Student: The target is the DUF2605 domain-containing protein from Cuspidothrix issatschenkoi.

Target sequence: MENSNLSNAQLLKVVLEPLLEDFQYWFDHYEQILENEKIQFMSENEQFDLMQRVKTAKNQLITAKMLFAATNEQAGIDMTTVTSWHQLVTECWSVGMRLGLSKESSSI

Starting nanobody, with both chains numbered sequentially: QVQLQESGGGLVQPGGSLRLSCAASGSDFSSYTMGWYRQPPGKQREWVATILGNGLTIYADSVKGRFAISRDNAKNTVYLQMNDLKPEDTAVYYCNAFRLRSPSWGQGTQVTVSS

A model of the two together, with the target as the first chain:
Amino acid sequence: MENSNLSNAQLLKVVLEPLLEDFQYWFDHYEQILENEKIQFMSENEQFDLMQRVKTAKNQLITAKMLFAATNEQAGIDMTTVTSWHQLVTECWSVGMRLGLSKESSSI
Amino acid sequence: QVQLQESGGGLVQPGGSLRLSCAASGSDFSSYTMGWYRQPPGKQREWVATILGNGLTIYADSVKGRFAISRDNAKNTVYLQMNDLKPEDTAVYYCNAFRLRSPSWGQGTQVTVSS
């Protein structure tokens, strides 16, 4: 039943590669915000810590994309790392919501 | 624009179960990575679980083994089965599509776990 058109590795590529690009988009976006704006509801230490974790996640993404490509999409991606990226993006979204809540809630 | 509507919340005793639903309107639901998130009282919103388009699931450590995320692409719906509920699970629960470059949040559904 599985194996009709794609192997498991090919299926992971079709799903996983776009997910990596989405993480990269969000981390690039929030790195720029955290570097260039003082976030009034965060202490300097809180903002610096979040920024450093975003930079670390970006480096992890670059490495993961290189390894994924270099092994013909056979190297697995550590799910613990993906879990940490989800938690980090959610933290960033919470900051973004507080910064621009009216824009995001209005959607128009 | 994709619109998301959460439902299924309620008041439940510790150890109980609830099943949340998230109905999506819009096209291309099957390609979206979908997730459940929650906001406990007075705390930041936190990630709970993710389901990829191919059905692969990922869970936060605090809910692994107790919660199960699933999807029905024919109905454009994502579910969160919550078992062995604890007072710490009390929160407003939201679903979202990770792929949207501007996260769209609904009103959420309240889950209250109290003895």

The poses are computed and so are the verdicts: the effect of each sequence change is inferred from how a structure prediction model scores the interface, and nothing here is measured. The first round is F98E, in the binder's CDR3 loop. Is this substitution harmful or helpful to the complex with the target?

Tutor: Harmful, by prediction, so the starting design stays the working design. The binder's F98 sits among the target's L19, D22, F23, W26, V89 and W93, a mostly greasy patch. With E98 the model no longer settles on a reliable placement for the side chain. A likely reason is that a charged group is poorly suited to such greasy surroundings.

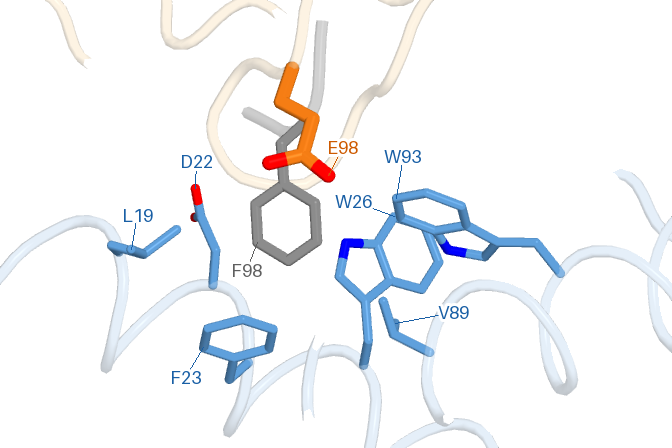
Close-up of F98E, with the old side chain in gray, the new one in orange and the target's L19, D22, F23, W26, V89 and W93 in blue. These views use one predicted model apiece and draw its polar contacts as dashes; the text follows the consensus of the predictions, so the two can differ.

Student: Next is R101G, also in CDR3. I'm tempted to drop it from the panel. Would that mean missing a better binder?

Tutor: Yes, keep it; predicted binding improves, and R101G joins the working design. The binder's R101 formed a salt bridge with the target's D22 and lay against Y25. G101 has only slight contact with the target's W26 and W93. Nearby, the binder's S102 picks up W93, while Y37 loses T90 and P103 loses both W26 and W93. So the gain comes despite several lost contacts. One possible reason is charge: the binder's R99 also pairs with D22, so a second arginine there may add little.

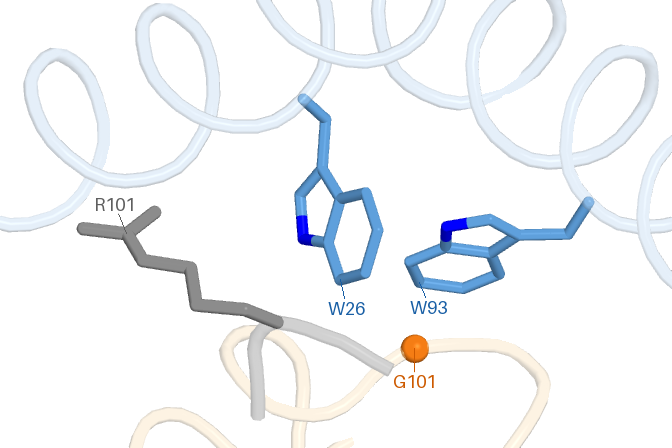
Close-up of R101G, with the old binder laid onto the new pose and the target's W26 and W93 shown.

Student: Now P103L, two positions further along CDR3. Can you tell me whether it improves or worsens binding to the target?

Tutor: It worsens it, and by a large margin in the prediction, so P103 stays. In the working design the binder's P103 has no steady contact with the target. The replacement, L103, isn't placed reliably either. The contacts therefore don't explain why the predicted loss is so large.

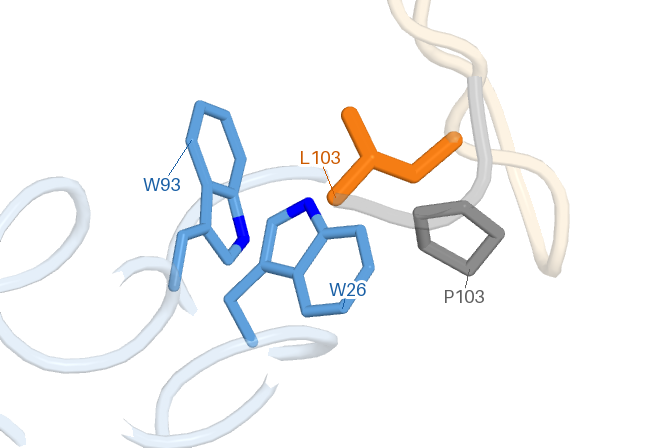
Close-up of P103L, with the variant laid onto the earlier design's pose and the target's W26 and W93 shown.

Student: The following round makes two substitutions at once, L52V/F98A, one in CDR2 and one in CDR3. What's the binding verdict on the pair?

Tutor: Unfavorable: much weaker predicted binding, and neither is carried forward. The binder's L52 packed against the target's V15 and L19. F98 filled its patch of L19, D22, F23, W26, V89 and W93, and its backbone hydrogen-bonded to W26. Neither V52 nor A98 gets a dependable position in the model. Both new side chains are smaller, so lost greasy contact is a reasonable inference, but the round can't say which substitution does the damage.

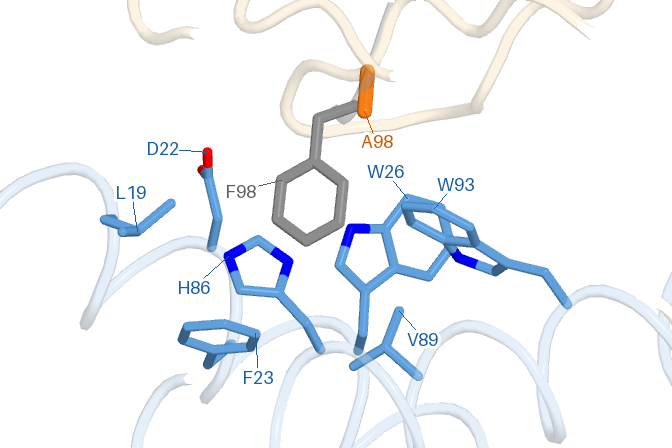
Close-up of F98A near the target's L19, D22, F23, W26, H86, V89 and W93.

Student: Back to position 98 alone, with F98R. Is that harmful or helpful to the complex?

Tutor: Harmful, and strongly so in the prediction; F98 remains. Arginine carries the opposite charge to the glutamate tried earlier, and the target's D22 is close by as a possible partner. Even so, the model finds no trustworthy placement for R98, and the aromatic contacts of F98 go unreplaced. Taken with F98E, this suggests that charge of either sign is unwelcome in this greasy patch.

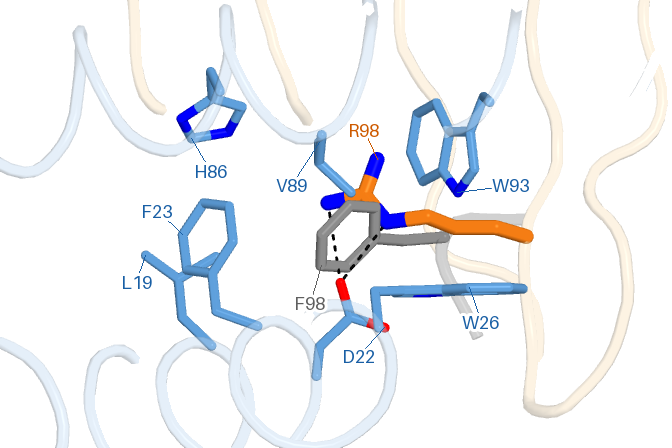
Close-up of F98R near the target's L19, D22, F23, W26, H86, V89 and W93.

Student: R99N is next door in CDR3. I'm tempted to leave it out of the panel. Would I be missing a better binder?

Tutor: No, drop it; predicted binding declines, and R99 stays. The binder's R99 makes a salt bridge with the target's D22 and rests on Y25. N99 only grazes D22 and W26, and the neighboring F98 loses its contact with L19. The probable reason is charge: asparagine is polar but neutral, so it can't replace the salt bridge.

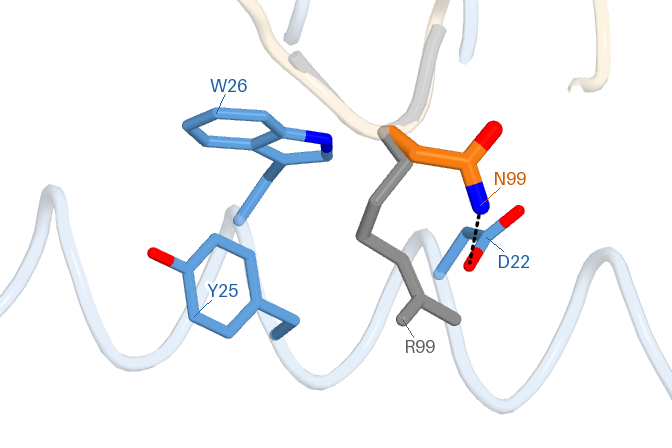
Close-up of R99N near the target's D22, Y25 and W26.

Student: Over to CDR2, with L56R. Does it improve or worsen binding to the target?

Tutor: It worsens it, according to the prediction, so L56 is kept. The binder's L56 packs against the target's V15. R56 turns to a different greasy residue, the target's M79, and gives up V15. A contact is exchanged for a contact, but leucine is probably the better match for greasy neighbors, since arginine brings a charge with it.

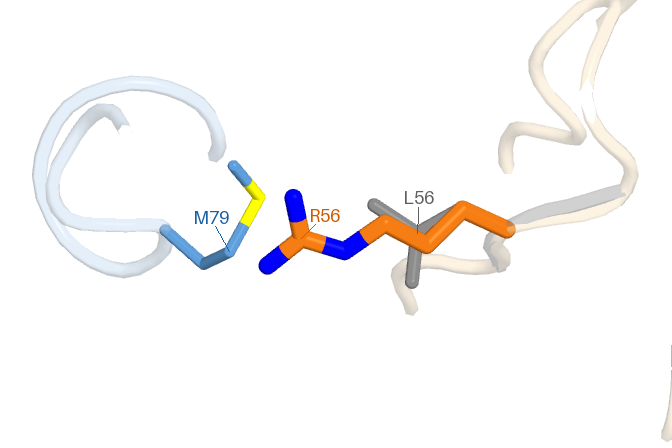
Close-up of L56R, with the old binder laid onto the new pose and the target's M79 shown.

Student: Staying in CDR2, what's the binding verdict on N54R?

Tutor: Favorable: stronger predicted binding. N54R is carried forward, so the working design now has R54 and G101. The binder's N54 packed against the target's V15, whereas R54 packs against V14. Elsewhere, the binder's Y37 regains contact with T90. Arginine's longer side chain, much of it hydrocarbon, may cover this valine-lined edge better than the short asparagine does, though that is an inference.

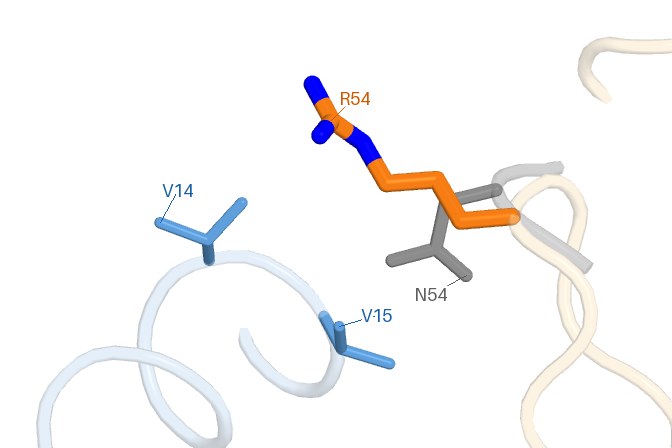
Close-up of N54R near the target's V14 and V15.

Student: P103L comes round again, this time with R54 in place. Is it harmful or helpful now?

Tutor: Harmful, again with a large predicted loss, and P103 stays. The picture matches the earlier attempt: P103 has no steady contact with the target to lose, and L103 gets no reliable placement. The change at position 54 hasn't altered the verdict, and the contacts still don't account for it.

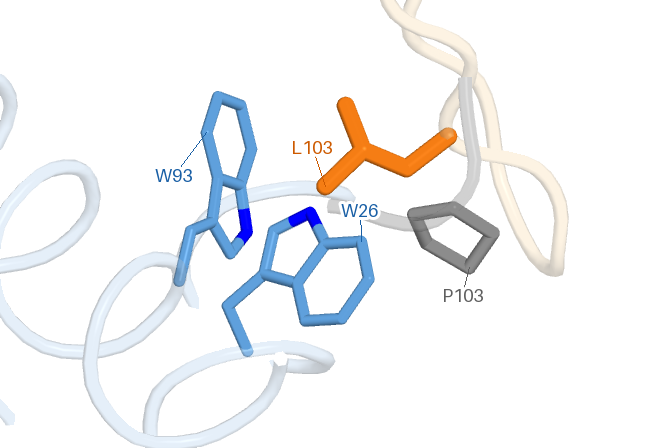
Close-up of P103L, with the variant laid onto the earlier design's pose and the target's W26 and W93 shown.

Student: Another double substitution in CDR3: N96D/F98V. If I drop it from the panel, do I miss a better binder?

Tutor: No, drop it; predicted binding falls sharply, and the working design is unchanged. The binder's N96 has only a light touch on the target's W93, while F98 has its full set of aromatic and greasy contacts plus the backbone hydrogen bond to W26. Neither D96 nor V98 is positioned with any certainty. Valine is greasy but much smaller than phenylalanine, which may leave the patch underfilled. Still, the two changes came together, so the loss can't be assigned to either.

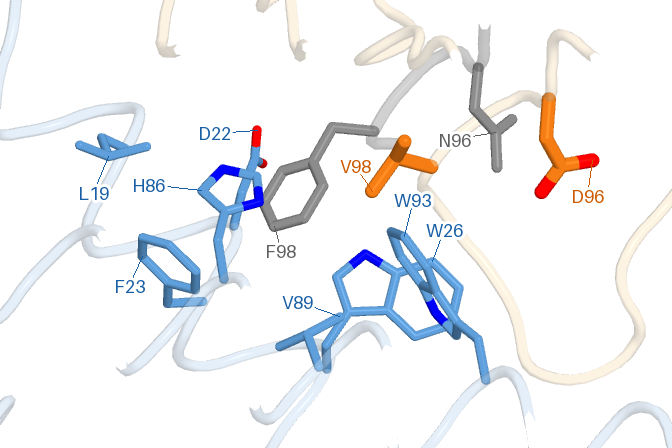
Close-up of F98V and N96D near the target's L19, D22, F23, W26, H86, V89 and W93.

Student: Then a larger aromatic at the same position, F98W. Does it improve or worsen binding?

Tutor: It worsens it in the prediction, so F98 stays for now. W98 does keep contact with the target's L19, D22, F23, W26 and W93, but it loses V89 and the backbone hydrogen bond to W26. The binder's L100 gains D22, while W47 loses Q87 and S102 loses W93. Tryptophan's chemistry suits the patch, so the likelier problem is its size, with the surrounding loop as it is.

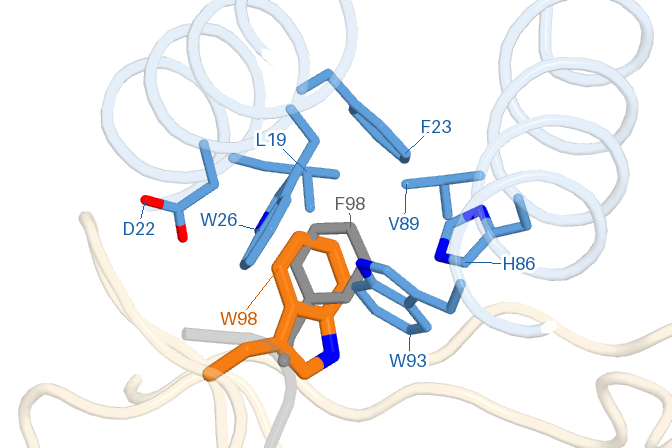
Close-up of F98W near the target's L19, D22, F23, W26, H86, V89 and W93.

Student: G101R puts the starting arginine back, now beside R54. What's the binding verdict?

Tutor: Unfavorable: weaker predicted binding, so G101 stays. This agrees with the earlier round in the opposite direction. The returning R101 doesn't recover its salt bridge with the target's D22; it only brushes Y25 and W26. The binder's S102 also loses W93. A bulky, charged side chain that finds no partner probably costs more here than glycine's near-absence of contact.

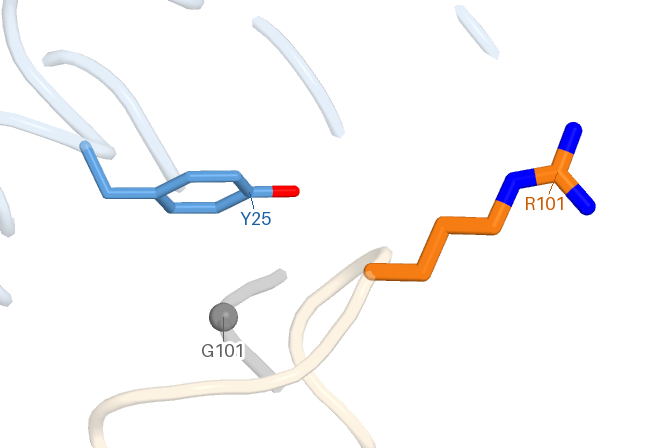
Close-up of G101R, with the old binder laid onto the new pose and the target's Y25 shown.

Student: S102A is a small change in CDR3. Harmful or helpful to the complex?

Tutor: Harmful, with a large predicted loss; S102 is kept. The binder's S102 packs against the target's W93, while A102 makes only faint contact with Y25 and W26. P103 gains W93, but W47 loses Q87, and F98 loses L19 and F23. Those losses at F98 fit the direction of the result. Why removing one hydroxyl should disturb so much isn't clear from the contacts.

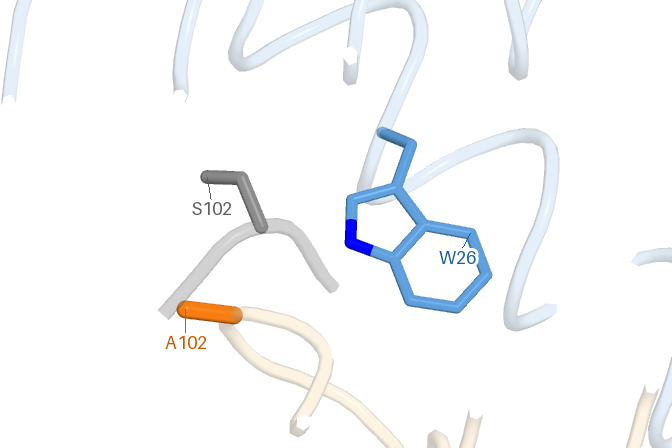
Close-up of S102A, with the old binder laid onto the new pose and the target's W26 shown.

Student: Next is R54W/F98V, spanning CDR2 and CDR3. Would dropping this pair mean missing a better binder?

Tutor: No, drop it; predicted binding is much weaker, and both R54 and F98 remain. R54 had been packing against the target's V14, and F98 held its usual patch. Neither W54 nor V98 has a position the model is sure of. This is the second pair containing F98V to fare badly, which fits the idea that valine is too small there. But V98 hasn't been tried alone, and W54's share of the loss is unknown.

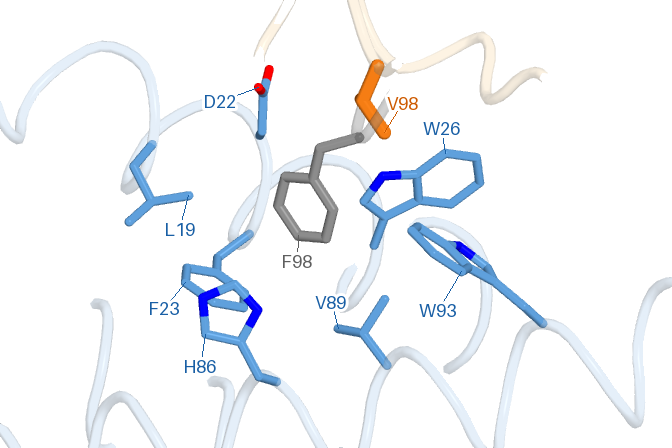
Close-up of F98V, with the variant laid onto the earlier design's pose and the target's L19, D22, F23, W26, H86, V89 and W93 shown.

Student: N96S tests position 96 by itself. Does it improve or worsen binding to the target?

Tutor: It worsens it, and the predicted drop is large, so N96 stays. Yet the binder's N96 has only marginal contact with the target's W93, and S96 can't be placed dependably. So little contact doesn't explain so big a loss. The round does show that position 96 is sensitive without any change at F98.

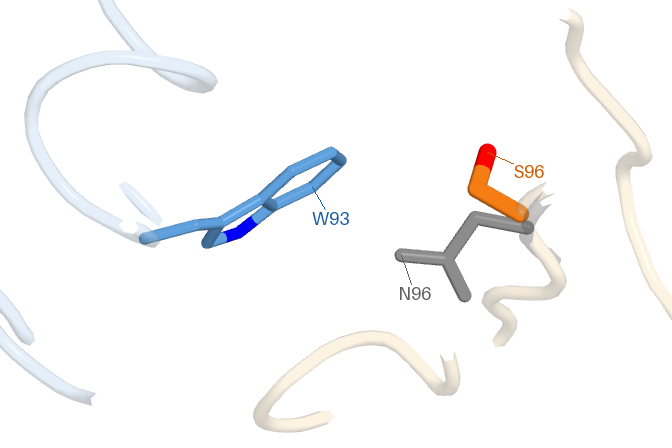
Close-up of N96S near the target's W93.

Student: Now F98W/P103L, two substitutions already seen separately, made together. What's the verdict on the combination?

Tutor: Favorable: stronger predicted binding, and both enter the working design, which now has R54, W98, G101 and L103. The pose shifts. W98 contacts the target's L19, D22, F23, W26 and W93, and L103 now packs on W26 and W93. The backbones of the binder's R99 and L100 gain hydrogen bonds to W26 and D22, respectively, and L100 also reaches Y25. W47 loses Q87, and S102 loses W93. Each substitution alone was predicted to hurt, so the benefit belongs to the pair. Perhaps the two greasy side chains fit this surface only once the loop has moved.

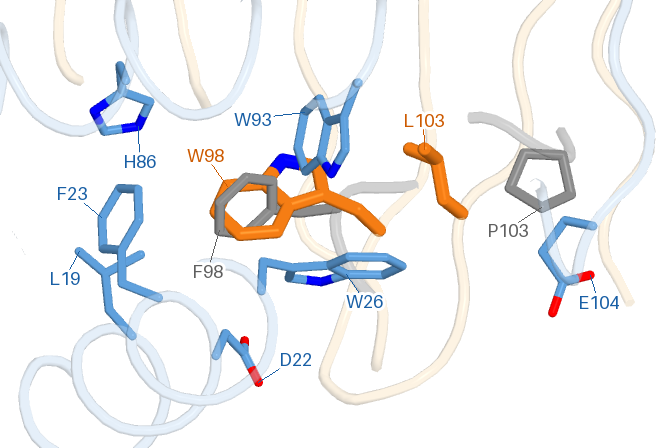
Close-up of F98W and P103L near the target's L19, D22, F23, W26, H86, W93 and E104.

Student: With leucine now at 103, the next round is L103Y. Harmful or helpful?

Tutor: Harmful, and by a wide predicted margin; L103 stays. On contacts alone this is surprising. Y103 still packs on the target's W26 and W93, adds M97, and its side chain hydrogen-bonds to the backbone of W93. The listed contacts grow while the predicted binding collapses, so they don't explain the result.

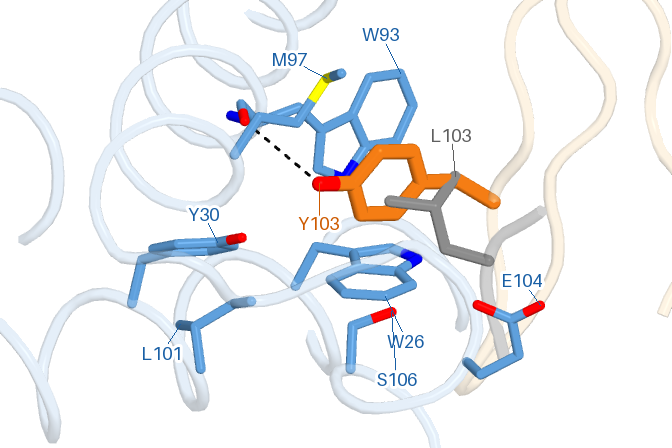
Close-up of L103Y near the target's W26, Y30, W93, M97, L101, E104 and S106.

Student: S102F replaces the small serine with a large aromatic. I'm inclined to drop it from the panel. Would I miss a better binder?

Tutor: No, it is predicted to bind about the same, so the working design keeps S102. In the shifted pose the binder's S102 just grazes the target's W26, and F102 does no more. The backbone hydrogen bond to W26 passes from the binder's R99 to L100, which loses Y25. A side chain with so little contact probably has little influence, whatever its size.

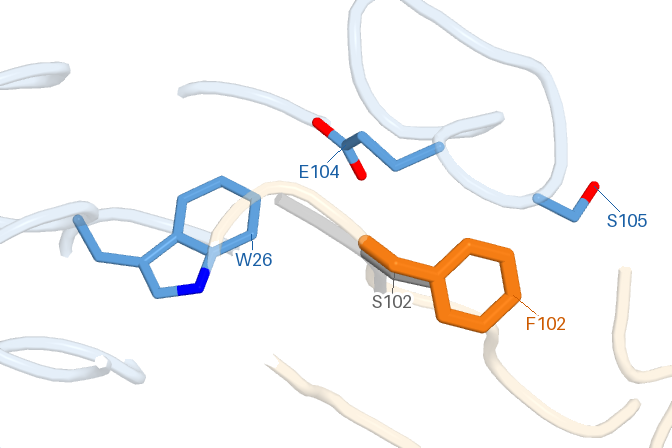
Close-up of S102F near the target's W26, E104 and S105.

Student: And L103N, a polar side chain at 103. Does it improve or worsen binding to the target?

Tutor: It worsens it, with a large predicted loss, and L103 stays. N103 still packs on the target's W26 and W93, but the binder's R99 loses its backbone hydrogen bond to W26. The likely reason is polarity: asparagine is a poorer match than leucine for two tryptophans.

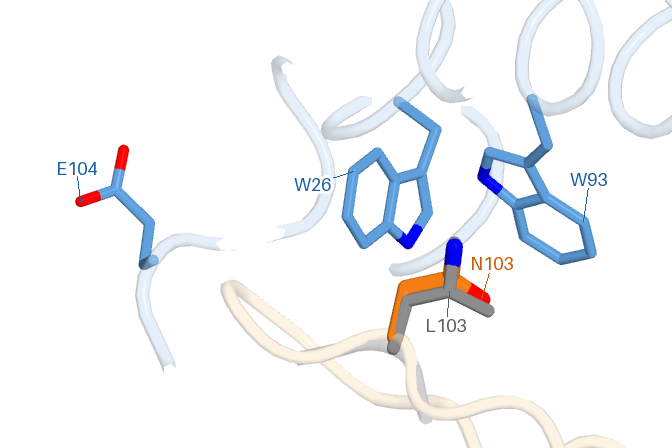
Close-up of L103N near the target's W26, W93 and E104.

Student: Which design finishes as the best, and how does it compare with the start?

Tutor: The one that emerged from F98W/P103L. It differs from the start by N54R, F98W, R101G and P103L, and its predicted binding is far stronger. The model is also confident of its interface.

Final binder sequence: QVQLQESGGGLVQPGGSLRLSCAASGSDFSSYTMGWYRQPPGKQREWVATILGRGLTIYADSVKGRFAISRDNAKNTVYLQMNDLKPEDTAVYYCNAWRLGSLSWGQGTQVTVSS

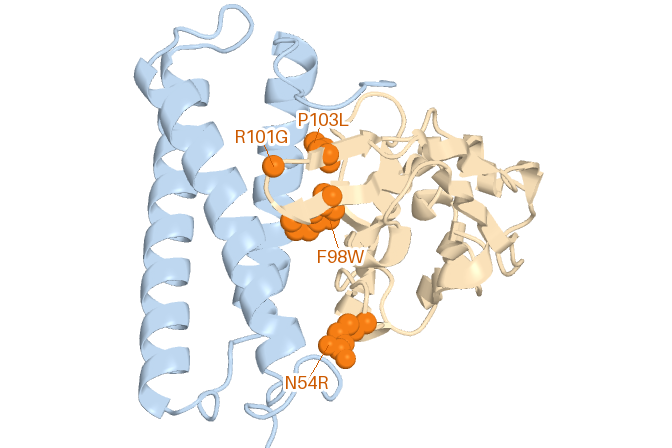
The whole final complex, with the target in pale blue, the binder in pale orange and the side chains that differ from the start as orange spheres.

Student: So what does this target want from a binder?

Tutor: Above all, the predictions favor a greasy CDR3 against the target's L19, F23, W26 and W93. Position 98 calls for a large aromatic: phenylalanine while 103 is proline, tryptophan once 103 is leucine. Avoid charge there. Alanine and valine also look poor, though they were tried only alongside other changes. Position 103 has to be chosen together with 98. Leucine is favored beside W98 but not beside F98, and with W98 in place both tyrosine and asparagine are much worse.

Around that core, glycine beats arginine at 101 in both directions tested. Arginine beat asparagine at 99 when it paired with the target's D22; in the final pose R99 is credited only with a backbone hydrogen bond to W26, so its side chain may matter less now. Keep N96, whose importance the contacts don't explain. Serine at 102 was clearly preferred to alanine before the pose shifted, but afterwards phenylalanine did about as well.

In CDR2, the target's V15 and M79 favor leucine at 56 over arginine, while 54 prefers arginine to asparagine. L52 also packs on V15 and L19, but its only test was in a pair. The binder's Y37, T50, I58, W47 and W105 complete the predicted interface, with T50 hydrogen-bonding to the target's H86. None of those five was varied, so keeping them is the cautious choice rather than a tested lesson.

The broader lesson is to judge neighboring positions together: two substitutions that each look harmful alone can be predicted to help as a pair. And a longer list of contacts, as with L103Y, doesn't guarantee a better prediction.